Q: How does a binder grip a helical surface where exposed leucine and isoleucine side chains lie among arginines and lysines? It has to cover the greasy part without stranding charged groups away from water. The target is Cmr5, a CRISPR type III-B protein from Pusillimonas noertemannii.

Target sequence: MRFPFNQTTITQRAQRAYLQKAEKAMNQVLSRAEAKAADPVDIARADPNYNSLRDVLDAALLQAQGGKGAERHAKGDPFESQRMQSISRLLGSERGMAYQACKKVAEGLDLPTHQARVKELLGAINYIAGIVIYLEADQKGD

Starting minibinder, 64 residues: DDDDDDDYKAYKEIIEKLAAIFSGDKVDDDEAEIVYVVLKDYAKRNNFSEDIAKKFFKTIGKLL

Here is the predicted structure of the unmutated complex.
């Protein structure tokens, strides 16, 4: 029960926020240095006009990495190979993940605290990302 | 014709593969709901008989 990786503290949260800010600033410096030969996609990803969208997507990613799946079922499998993807591919349907995304949006906004509402919506984002991953794999002729 | 025999064979294969995916791990409520939704969609798309569909949900209840 005392695995450091399973514990979140105020100090750990503050340190992570600091490291994210420092990494973001460093990436901007590196992007300017590489702009002459930089891929247009890499330049678009550094666009400060989309920082709030990027921050939300980063929060969803962090939640997926640290959630119950990471604690019980993280077996080293990439996200596209985890149980939600395997079940969906086995039965040929994205509709289970779609159901969960819709349920989290509809019911999550009724939760009593800001933290609870955001947590559910980030979970919904991760289920929608799972649908996209499913559809991209289907497009490649799985 | 012989479609019901093929449906029963597919049902058995799917149950075995689902059991392997879970492999004795706990199934949380979100996962259980996903499984039920995709099973319902699968049974509908393949026109499973009511008897075979009932077996799907009964057997899945034992996995969950």

A: The binder approaches the problem with two helices and the loop between them. Every effect here comes from comparing modelled interfaces, so structures and outcomes alike are computed, not measured. Each design makes a substitution in the running best and is judged against it.

Q: In the binder's loop, K26 makes a backbone hydrogen bond to target R83. True or false: K26P strengthens binding.

A: False; predicted binding is essentially unchanged, and K26 stays. Proline keeps the backbone bond, which suggests the lysine side chain matters little, although binder D25 loses its salt bridge to R83.

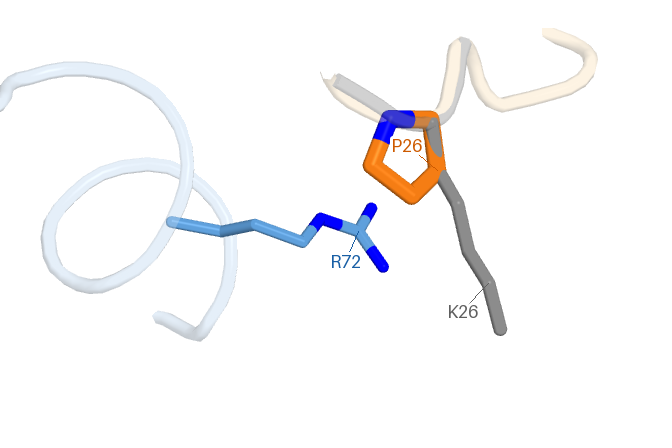
K26P near target R72, with the old side chain gray, the new one orange and target residues blue. These views use one predicted model apiece and draw its polar contacts as dashes; only those that persist from model to model count as bonds in the text.

Q: Binder D28, also in the loop, has no lasting contact with the target. Is D28S expected to increase affinity?

A: No; no change is expected, and D28 stays. Serine finds no steady partner either, and binder L18 slips off target I87 at no apparent cost.

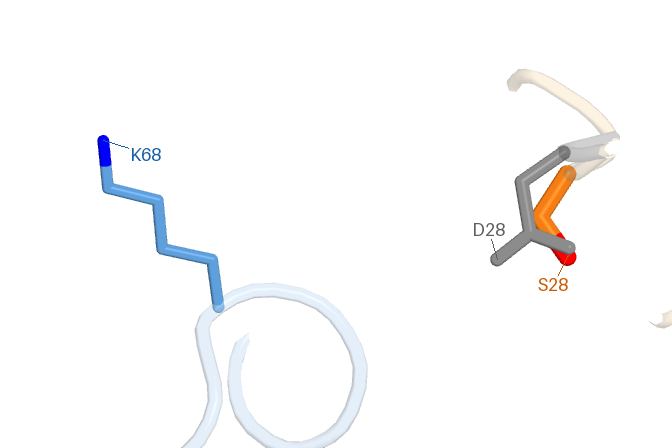
D28S, shown with target K68.

Q: On the binder's second helix, E31 forms a salt bridge with target R83. Is binding worse or better with E31D?

A: Better, by prediction, and this becomes the running best. The shorter aspartate only grazes target H73, R83 and I87. Binder F22 gains a backbone hydrogen bond to R83 as K26 loses its own, and binder I34 meets I87 as L18 leaves it. The benefit may come from this resettling of neighbours.

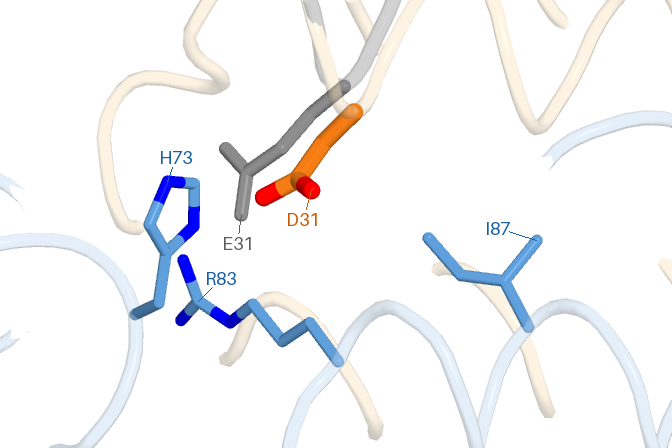
E31D, shown with target H73, R83 and I87.

Q: On the binder's first helix, I14 rests against target L91. Does the I14Y design bind more tightly or more loosely than the running best?

A: More loosely, in the model, so I14 stays. Tyrosine reaches both L90 and L91, and binder D30 gains a backbone hydrogen bond to target Q100. These contacts do not explain the loss.

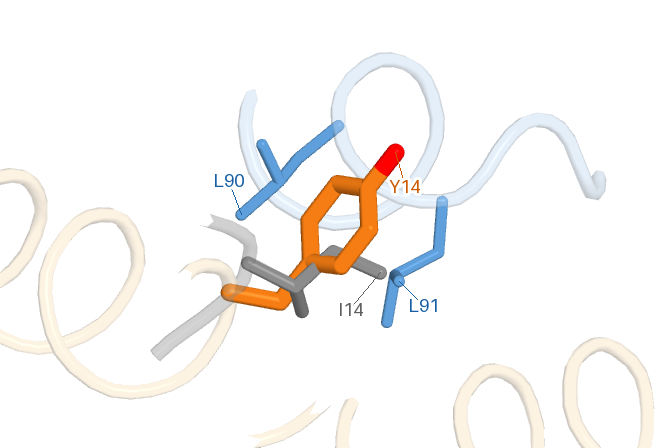
I14Y, shown with target L90 and L91.

Q: Binder R45, on the second helix, hydrogen-bonds to the backbone of target L91 and G92. Suppose R45I were introduced. What would happen to binding?

A: It would probably weaken greatly, so R45 stays. The model can no longer place the binder reliably. Arginine can donate hydrogen bonds to carbonyls exposed at the end of a target helix, whereas an isoleucine side chain cannot, so an anchor is probably lost.

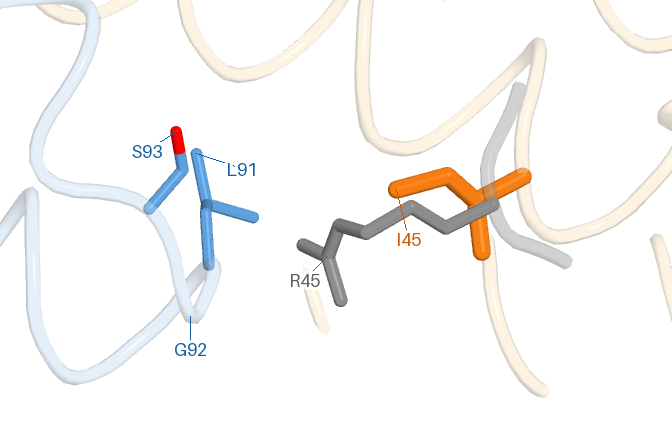
R45I, shown with target L91, G92 and S93.

Q: L39, on the same binder helix, lies against target L91. True or false: L39M strengthens binding.

A: False; computed binding is about the same, and L39 stays. Methionine also lies against L91, apparently trading one nonpolar contact for a similar one.

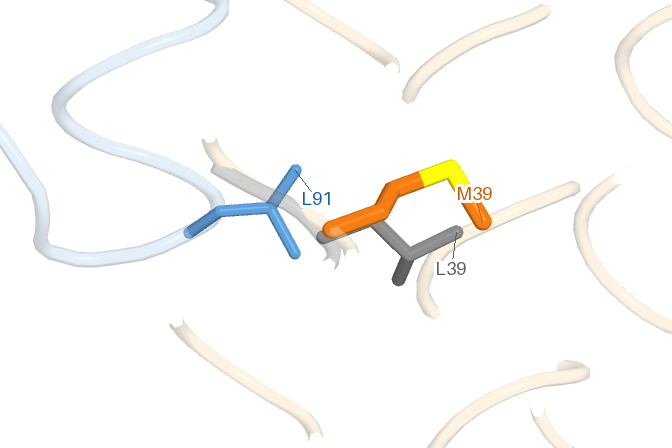
L39M, shown with target L91.

Q: Nearby, binder D41 sits against target S93 and hydrogen-bonds to it. Is D41T expected to increase affinity?

A: No; a decrease is expected, and D41 stays. Threonine only brushes S93. Its hydroxyl can form hydrogen bonds, but probably lacks the reach or geometry of the carboxylate here.

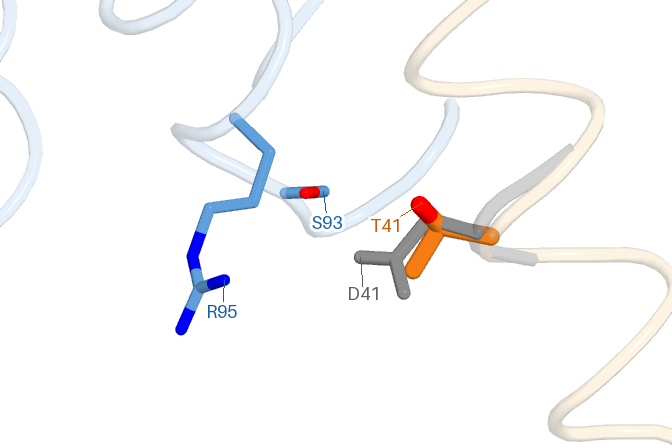
D41T, shown with target S93 and R95.

Q: F22, on the binder's first helix, contacts target R83 and I87 and has that backbone bond to R83. Is binding worse or better with F22H?

A: Much worse, by prediction, so F22 stays. Histidine still touches both residues, and binder D30 gains its backbone bond to target Q100, but the bond to R83 disappears. A smaller, more polar ring may be a poor cover for I87 and the arginine's hydrocarbon stem.

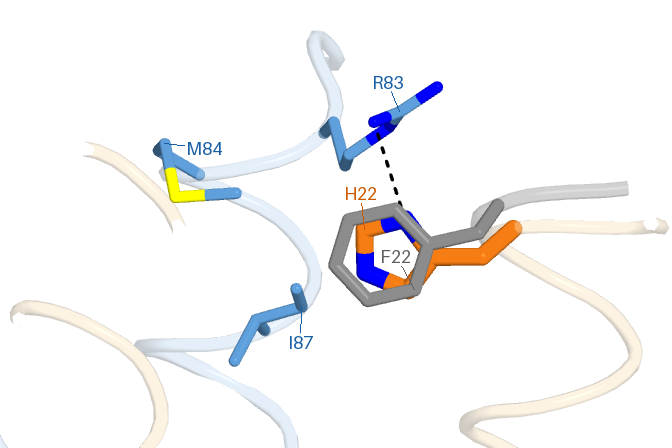
F22H with target R83, M84 and I87, the old binder overlaid on the new pose.

Q: Binder D31 only grazes target H73, R83 and I87. Does the D31L design bind more tightly or more loosely than the running best?

A: Neither; it is predicted to bind about as well, and D31 stays. Leucine settles against H73 and R83, while binder I34 leaves I87 and binder D30 gains the backbone bond to target Q100. Since leucine matches aspartate, which beats glutamate, negative charge seems inessential here.

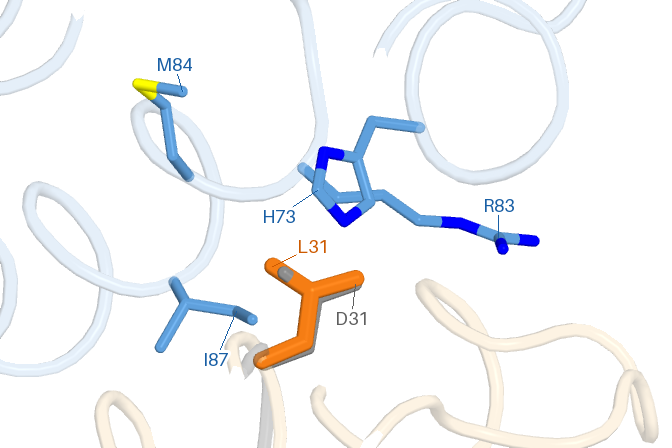
D31L, shown with target H73, R83, M84 and I87.

Q: K17, on the binder's first helix, leans on target L90. What would happen to binding with K17R?

A: Probably little change at all, so K17 stays. Arginine leans on L90 too, presumably because either side chain offers a hydrocarbon stem. The backbone bond between binder D30 and target Q100 appears again.

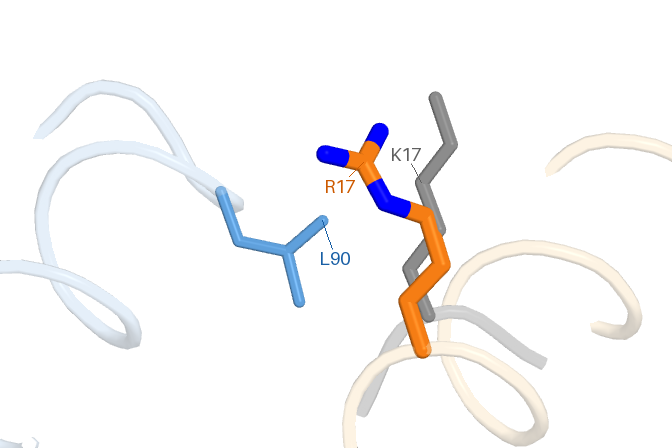
K17R, shown with target L90.

Q: I34, on the binder's second helix, nestles among target M84, I87, G96, Q100 and Y127. True or false: I34G strengthens binding.

A: False; predicted binding gets weaker, and I34 stays. Glycine makes only a backbone hydrogen bond to Q100. Among other shifts, binder I14 and L18 gain packing, while F22 and E33 lose hydrogen bonds to target R83 and Q100, respectively. The emptied pocket is the likely cost.

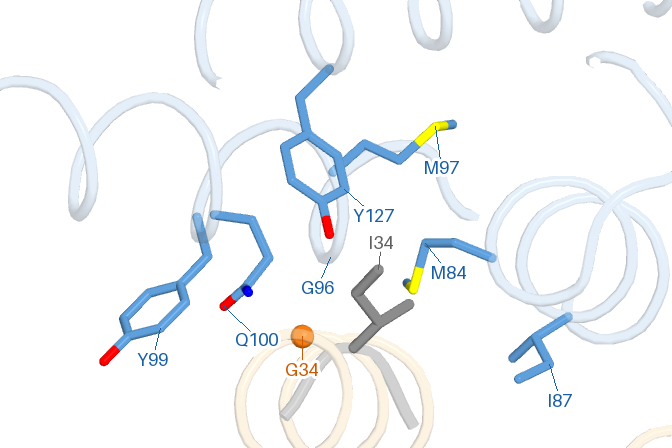
I34G, shown with target M84, I87, G96, Q100, Y127 and their neighbours.

Q: One turn along, binder V38 touches target L91 and S93. Is V38W expected to increase affinity?

A: No; a large decrease is expected, and V38 stays. No dependable binding arrangement emerges. Tryptophan is probably too bulky for a spot where the two proteins approach closely.

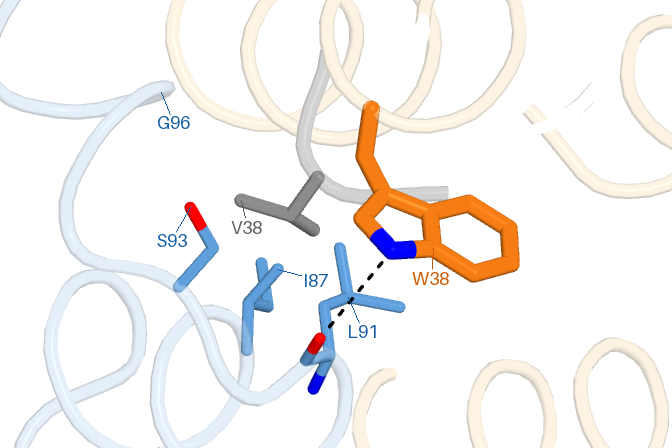
V38W, shown with target I87, L91, S93 and G96.

Q: Back at binder I34, in its pocket between target M84, I87, G96, Q100 and Y127, is binding worse or better with I34Y?

A: Far worse in the prediction, so I34 stays. The binder's placement becomes too uncertain to read contacts from. Taken with glycine, this suggests a pocket that rewards filling but cannot take a large ring with a polar tip.

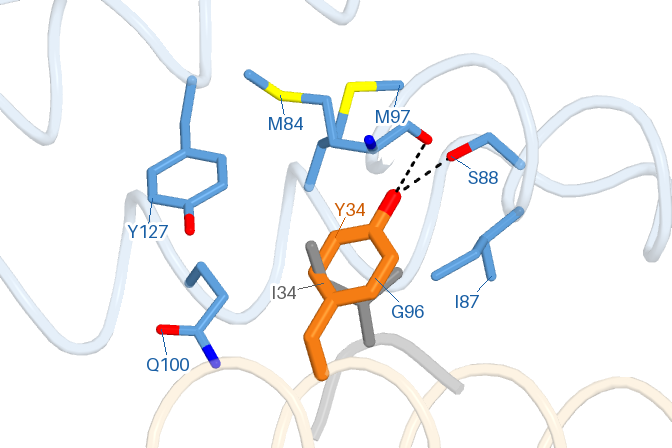
I34Y, shown with target M84, I87, G96, Q100, Y127 and their neighbours.

Q: In the running best, binder loop residue D28 just brushes target H73. Does the D28E design bind more tightly or more loosely?

A: Neither; modelled binding is about the same, and D28 stays. Glutamate rests on H73 and forms a salt bridge with target R72, and binder D30 gains the backbone bond to target Q100. An exposed ion pair may barely repay the water and flexibility it gives up.

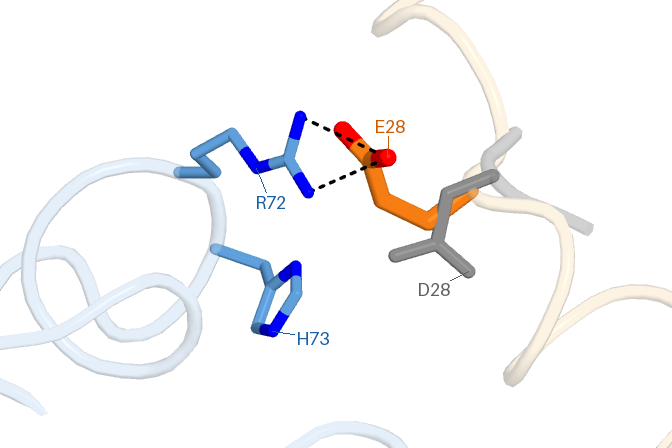
D28E, shown with target R72 and H73.

Q: Binder D30, early in the second helix, rests against target Q100. Suppose D30E were introduced. What would happen to binding?

A: It would likely improve, and this design, which also carries E31D, becomes the running best. Glutamate keeps the Q100 contact and adds a backbone bond to it, a salt bridge with target K104 and a hydrogen bond to target Y127. Binder D28 also gains a hydrogen bond to target H73. The Q100 backbone bond turns up in unimproved designs too, so the longer reach to K104 and Y127 is the likelier cause.

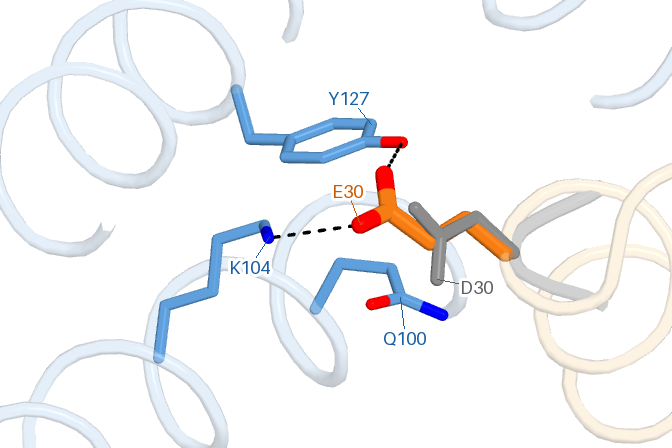
D30E, shown with target Q100, K104 and Y127.

Q: Binder K26 now makes only glancing contact with target R83. True or false: K26P strengthens binding in this setting.

A: False; predicted binding is again essentially unchanged, and K26 stays. Proline's contact is just as faint, and binder D28 loses its bond to target H73. Neither interaction seems to carry much weight.

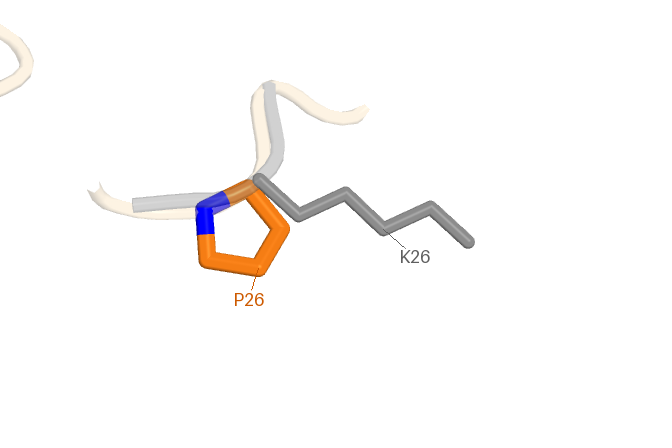
K26P, with no target residue near enough to be drawn.

Q: Binder L39 still lies against target L91. Is L39A expected to increase affinity?

A: Yes, an increase is expected, and this becomes the running best. Alanine hardly reaches L91, but binder I14 gains contact with target L90, binder D31 settles against target R83, and binder R45 regains a hydrogen bond to the backbone of target G92. Since methionine only matches leucine, a small side chain may let the surrounding residues seat better.

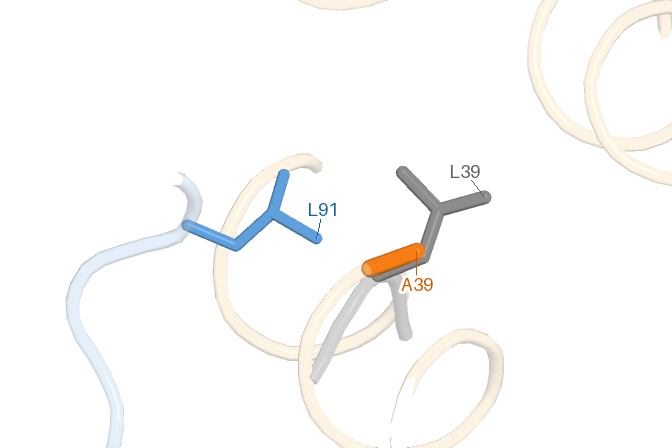
L39A, shown with target L91.

Q: Which design is best overall?

A: E31D+D30E+L39A, which has a confidently modelled interface and is predicted to bind far better than the start.

Its sequence: DDDDDDDYKAYKEIIEKLAAIFSGDKVDDEDAEIVYVVAKDYAKRNNFSEDIAKKFFKTIGKLL

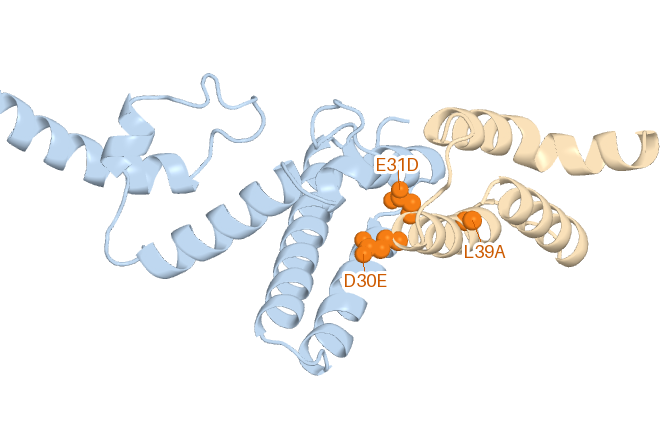
The whole final complex, with the target pale blue, the binder pale orange and the E31D+D30E+L39A side chains as orange spheres.

Q: What does this target want from a binder?

A: The predictions favor a closely fitted nonpolar centre over target I87, L90, L91 and G96. On the binder, that means a medium aliphatic side chain at 34, a compact one at 38, phenylalanine at 22, isoleucine over tyrosine at 14, and a small residue at 39.

Around that centre, they favor polar groups with enough reach: binder R45 for the backbone of target L91 and G92, binder D41 for target S93, and binder E30 for target K104 and Y127, even though the like charge of target E120 lies close by. At binder position 31 they prefer aspartate to glutamate and tolerate leucine, while the substitutions tried at 17, 26 and 28 matter little.

They argue against large aromatic rings at 34 or 38, emptying the pocket at 34, histidine at 22, and giving up the hydrogen bonds at 41 or 45. An extra contact or salt bridge does not by itself promise better predicted binding.